Side-chain swaps in a nanobody against a barstar domain protein

The target is a barstar (barnase inhibitor) domain-containing protein from a Flavobacteriales bacterium.

Its sequence, possibly one domain of the full protein: MDSITVMLDGTDVPNLRLFFKEIVKELQFPRYTNNIQTFEEQINDLSWLNGDKVRISISNAKNFLIEEDQQIRKTILGILLAAMENDQASSPILVIVSKD

The starting nanobody: QVQLVESGGGLVQPGGRLRLSCAASGFTGKIKLMQWYRQSPGTERELVAAITMKRGKTDYGDSVKGRFTISRDNAKTTVYLEMNSLKPEDTATYYCSALLASGAYWGRGTQVTVSS

Predicted starting complex, target first:
Amino acid sequence: MDSITVMLDGTDVPNLRLFFKEIVKELQFPRYTNNIQTFEEQINDLSWLNGDKVRISISNAKNFLIEEDQQIRKTILGILLAAMENDQASSPILVIVSKD
Amino acid sequence: QVQLVESGGGLVQPGGRLRLSCAASGFTGKIKLMQWYRQSPGTERELVAAITMKRGKTDYGDSVKGRFTISRDNAKTTVYLEMNSLKPEDTATYYCSALLASGAYWGRGTQVTVSS
Repeated sequence: MDSITVMLDGTDVPNLRLFFKEIVKELQFPRYTNNIQTFEEQINDLSWLNGDKVRISISNAKNFLIEEDQQIRKTILGILLAAMENDQASSPILVIVSKD
Repeated sequence: QVQLVESGGGLVQPGGRLRLSCAASGFTGKIKLMQWYRQSPGTERELVAAITMKRGKTDYGDSVKGRFTISRDNAKTTVYLEMNSLKPEDTATYYCSALLASGAYWGRGTQVTVSS
């Protein structure tokens, strides 16, 4: 089993557009992703990754999505956290938040 | 008042064992993930172990896999790190973290020193 690590420096992803751009690129999302619903569908699928384990590492968490409304930040984190617990996903996800 | 309290650190000989605990209290939201990470002076933070609170899925840093075991006690909202076959390279401050939909929280850390 291989692993894929997505490194999200919060200072580099202060809004949804940049977050989607990075996550789509690193996880090779097959569908165009510019909204939360399409992101949620794909992060819970991951069938194109052939069972590889996915680690999403968030650093500088204070700045992560800082330009977005607080509810949007909670929604994105909630989606990631739910994906970690999803037994139906083809590739397991773990979200790691670094101190800083 | 939200609190994460690490304990169990100390001085131990190479090859020794140590058990860290992290007790969470005062959280109004549901904790989804707890993790241990470590940092030595002059180095970057390193994931040690993580566990999801609902289903207990675990992950480990490559340098500790096979030697360390993370576990949880949901009744006490506490996670543990069992550290076996300790090496001088394991010397670091060990930090506990809790992740909720509202954000991440960190403890103050506990020192582990592995020295002959």

The site on the target combines a helix bearing K74, G78, L81, M84 and E85, a loop bearing D87, and a hydrophobic strand, L94 to V97, that leads into S98 and K99. Numbering runs sequentially along each chain, with no antibody scheme, and residues belong to the binder unless marked as the target's. Every structure and binding outcome here comes from computation, and nothing has been measured.

Each variant is built on, and compared with, the current lead, which at first is the starting nanobody.

1. R55→K changes a CDR2 arginine that hydrogen-bonds to target E85 and pairs with target D87, while L99→F changes a CDR3 leucine resting on target L81, V95 and V97. The variant is a poorer predicted binder. It has no reliable placement on the target. The ring may crowd the leucine's space, but neither swap is tested alone.

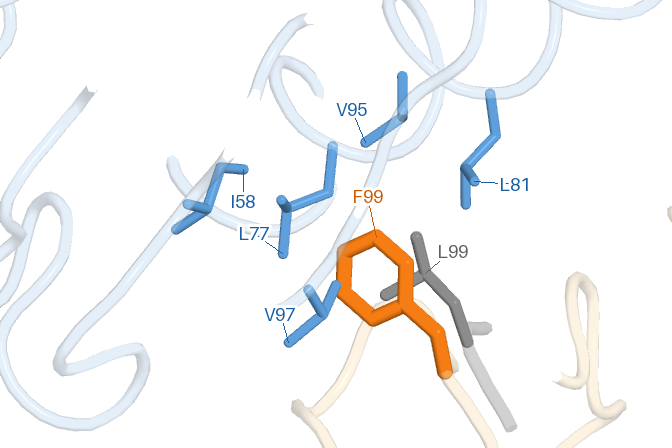
L99→F beside target L81, V95 and V97, with the old side chain gray, the new one orange and target residues blue. In every panel, a dashed line is a polar contact in that particular model; the text follows the consensus of the predictions, so the two can differ.

2. L99→Y alters that same hydrophobic contact, and S102→E replaces a serine that grazes target K74. By the score, the pair is far inferior. The new contacts are uncertain, though burying a bulky ring and its hydroxyl among nonpolar side chains could be costly.

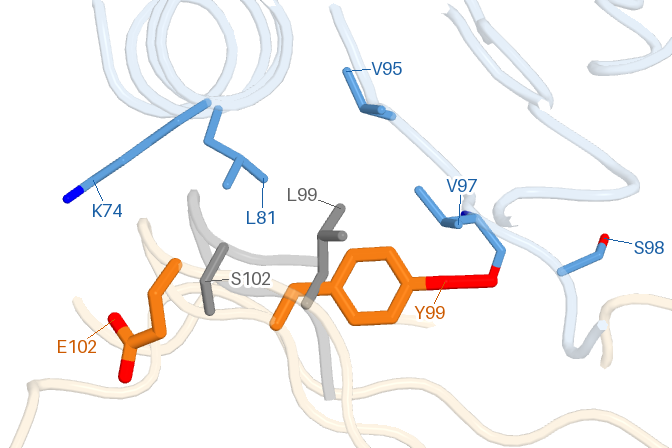
L99→Y and S102→E near target K74, L81, V95 and V97.

3. L33→W enlarges a CDR1 residue lying against target M84, and L100→E charges one that only brushes target L77 and L81. The result is a poorer predicted binder, with no dependable geometry. Either tryptophan's bulk or an acid near the target's leucines might be responsible.

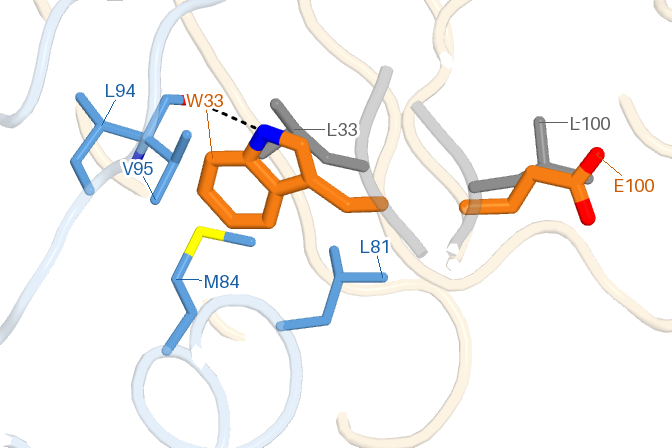
L33→W and L100→E with target L81, M84, L94 and V95.

4. Q35→F replaces a glutamine touching target I96, and K54→H replaces a lysine whose backbone hydrogen-bonds to target E85. This variant is inferior by the score. Its complex is too uncertain to explain why, and histidine could in principle make the same backbone bond.

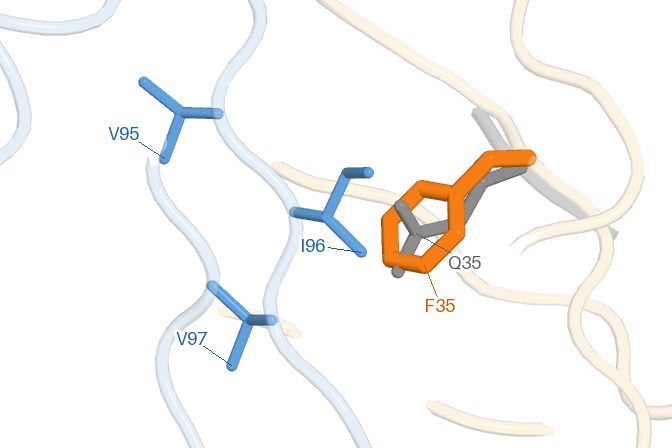
Q35→F beside target V95, I96 and V97.

5. L33→D and A50→S make two nonpolar residues polar, the first in contact with target M84 and the second with target L94. Together they give a far poorer predicted binder. No trustworthy arrangement emerges; stripping water from aspartate against this hydrophobic surface is one plausible penalty.

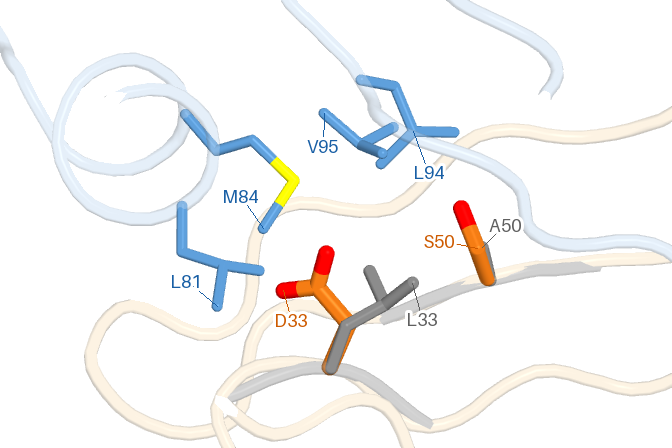
L33→D and A50→S, laid onto the earlier design's pose, near target M84 and L94.

6. L33→I reshapes the contact with target M84, while D59→S removes a CDR2 acid that touches target L94 and forms salt bridges with target K53 and R55. The variant is far inferior by the score. Its position is unresolved, and losing the charge pairs may contribute.

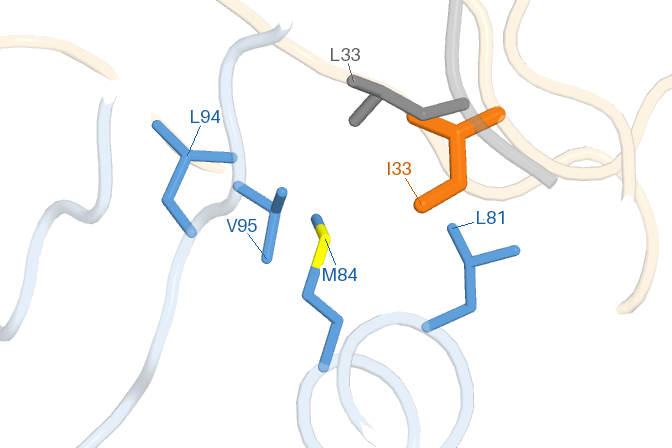
L33→I among target L81, M84, L94 and V95.

7. S97→W, alone, puts a large ring at the base of CDR3, where serine has no consistent target contact. It yields a far poorer predicted binder that cannot be placed reliably. Tryptophan may disturb the loop or obstruct the approach to the target's strand.

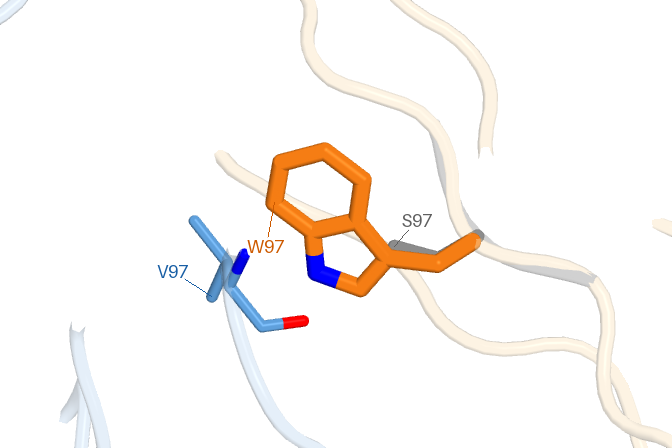
S97→W, overlaid on the earlier design's pose, with target V97.

8. Q35→E adds a charge beside target I96, and L99→F enlarges the contact with target L81, V95 and V97. By the score this combination is far inferior. Again the geometry is uncertain. Every variant with a ring at binder position 99 has lost ground, which suggests limited room, although each carries a second swap.

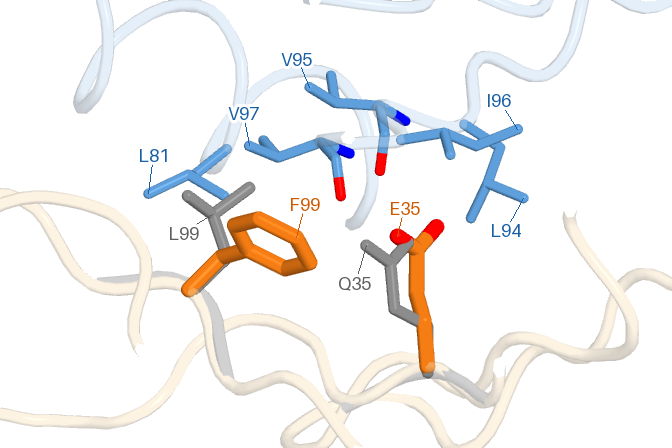
Q35→E and L99→F, superimposed on the earlier design's pose, near target L81, I96 and V97.

9. A101→P changes a CDR3 alanine that skims target K74, L77, G78 and L81. This is a better predicted binder and becomes the current lead. Proline settles against target K74, G78 and L81, though binder R55 loses its hydrogen bond to the backbone of target E85. The ring probably fills space over the helix's glycine, and may also stiffen CDR3.

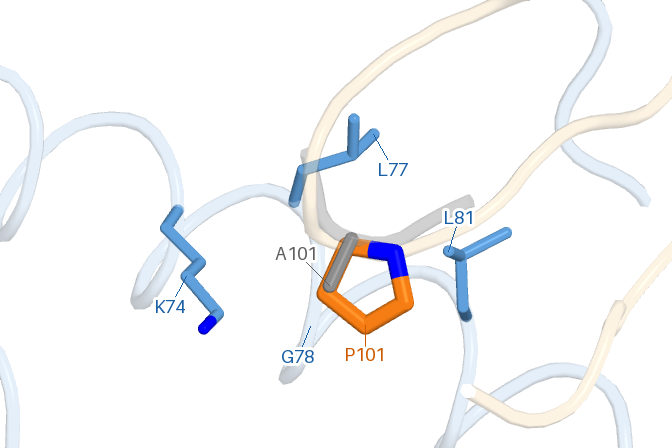
A101→P beside target K74, L77, G78 and L81.

10. L33→I and D59→I come next. In the current lead, L33 touches target M84 and L94, while D59 touches target L94 and pairs with target R55. The variant is inferior by the score. I33 meets target L81 and M84, and I59 retains target L94 without the salt bridge. Binder R55 regains its bond to target E85, but R45 loses one to the backbone of target D100. A nonpolar neighbor may suit the target's arginine poorly.

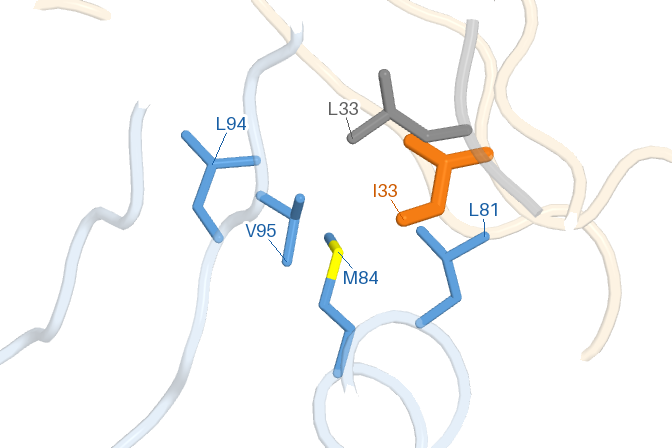
L33→I with target L81, M84, L94 and V95.

11. L33→F places a ring where leucine meets target M84 and L94, and D59→I again removes the partner of target R55. This time the result is a far poorer predicted binder, with no settled placement. Only position 33 differs from the preceding variant, suggesting that phenylalanine fits there less well than isoleucine.

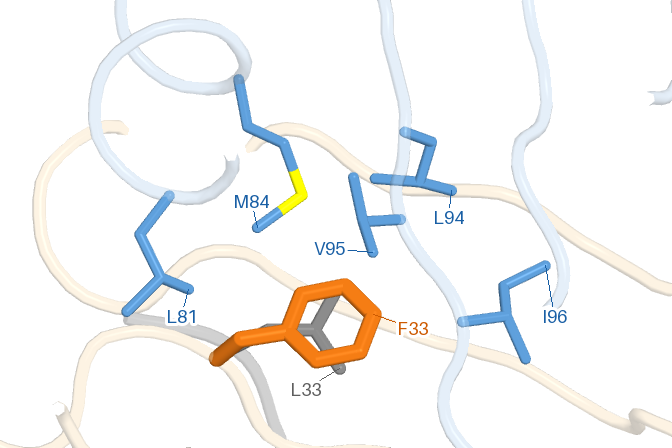
L33→F near target L81, M84, L94 and I96.

12. K30→R exchanges one positive CDR1 side chain for another at a position with no lasting target contact. Predicted binding is essentially unchanged, and the current lead keeps lysine. Arginine finds no steady partner either, which probably explains the indifference.

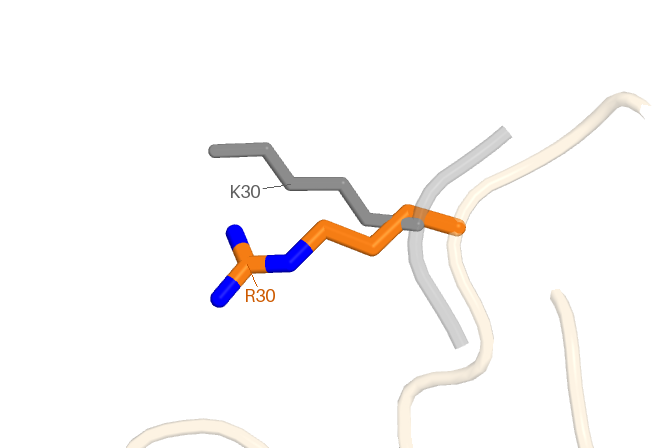
K30→R, with no target residue close enough to draw.

13. K32→Y replaces a CDR1 lysine lying on target L81, and R55→K shortens the residue engaging target E85 and D87. The variant is superior by the score, so both swaps join P101 in the current lead. Y32 spans target L81 and E85, K55 preserves the salt bridge to target D87, and K30 gains one to target E85. Backbone bonds from binder positions 54 and 55 to that glutamate drop out. Tyrosine's broad face may cover the helix better, but the credit cannot be divided.

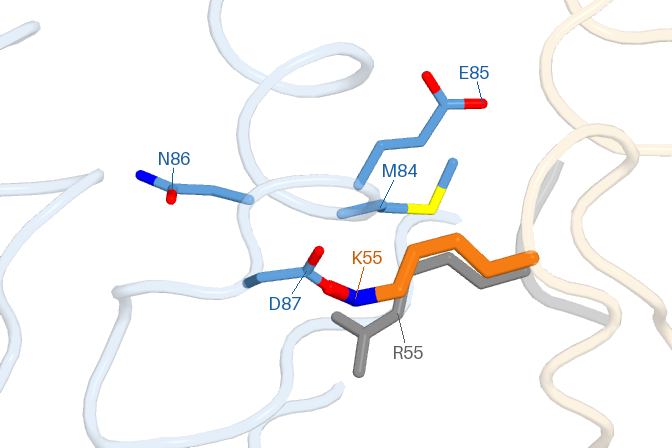
Binder R55→K beside target M84, E85, N86 and D87.

14. Y32→V shrinks the residue covering target L81 and E85, and L33→M changes the one against target M84 and L94. A far poorer predicted binder results. M33 keeps leucine's partners, but V32 reaches only target L81. K30 loses its salt bridge and Q35 its bond to the backbone of target V97, although K57 gains a bridge to target D87. Reduced coverage of the helix is a possible cause.

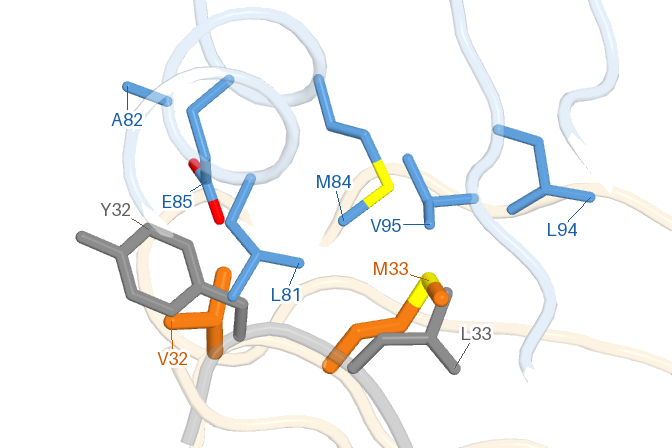
Y32→V and L33→M with target L81, M84, E85 and L94.

15. L100→I alters a glancing contact with target L77 and L81, while A104→E replaces a methyl group resting on target V97. The pair is far inferior by the score. New contacts cannot be read reliably, but a long, charged glutamate seems ill suited to a close fit against valine.

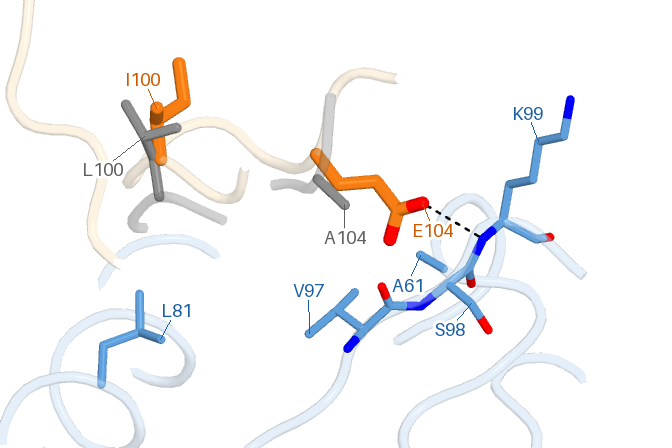
L100→I and A104→E near target L81, V97, S98 and K99.

16. L33→S trims the side chain touching target M84 and L94, and D59→N neutralizes the acid paired with target R55. The variant is a far better predicted binder and becomes the current lead. S33 only grazes target M84, and N59 stays against target L94 without a salt bridge. Y37 gains contact with target I96, T52 hydrogen-bonds to target E85, and Q35 shifts its bond from the backbone of target V97 to that of target V95. K30 and Y32 release target E85. A small, neutral residue 33 may let the surfaces settle differently while asparagine keeps position 59 polar, though neither effect is isolated.

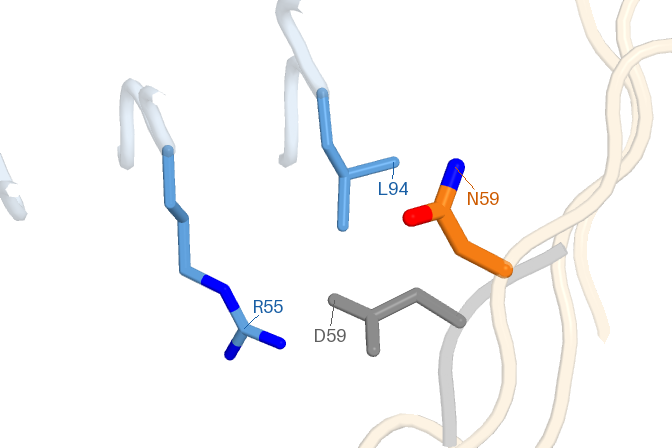
D59→N beside target R55 and L94.

17. T52→V removes the hydroxyl from a residue that touches target M84 and hydrogen-bonds to target E85, and G56→L replaces a glycine that scarcely reaches that glutamate. By the score, the variant is far inferior. V52 keeps the packing without the hydrogen bond, and L56 finds no stable partner. The backbones of M53, K54 and K55 all lose their bonds to target E85, and new contacts from K30, Y32 and K57 do not compensate. The hydroxyl, glycine's flexibility or both probably support this CDR2 turn.

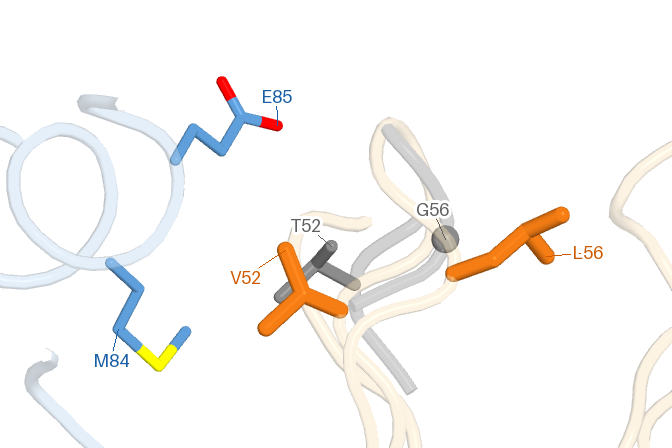
T52→V and G56→L with target M84 and E85.

The best design overall is variant 16, which carries K32→Y, L33→S, R55→K, D59→N and A101→P. It is a far better predicted binder than the starting nanobody, and its interface is modelled with confidence.

Its sequence: QVQLVESGGGLVQPGGRLRLSCAASGFTGKIYSMQWYRQSPGTERELVAAITMKKGKTNYGDSVKGRFTISRDNAKTTVYLEMNSLKPEDTATYYCSALLPSGAYWGRGTQVTVSS

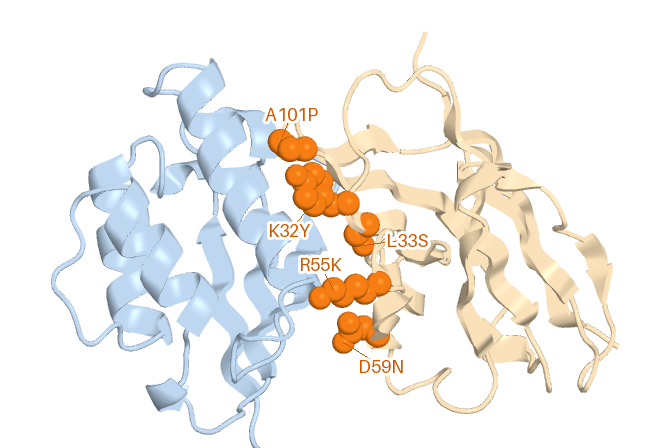
The whole final complex, with the target pale blue, the binder pale orange and side chains that differ from the start as orange spheres.

The predictions favor a binder whose CDR2 wraps target E85 in hydrogen bonds, using T52 and the backbone of residues 53 to 55, with glycine kept at 56. Positive side chains at binder positions 55 and 57 pair with target D87. Along the helix, the favored design sets an aromatic Y32 over target L81 and A82, and a compact P101 against target K74 and G78. Proline is the only improvement shown by a lone swap.

Toward the strand, the predictions favor modest nonpolar side chains, with L99 between target L81 and V97 and A104 against that valine. Neutral Q35 bonds to the target's backbone, Y37 covers target I96, and W106 meets target S98 and K99. Serine at 33 with asparagine at 59 is preferred even at the cost of a salt bridge.

The predictions argue against aromatic bulk at binder positions 33, 35, 97 and 99, acids at 33, 35, 100 and 104, and hydrophobic replacements at 52, 56 and 59. Most of these warnings rest on paired swaps, so they are firmer for the combinations than for any single residue.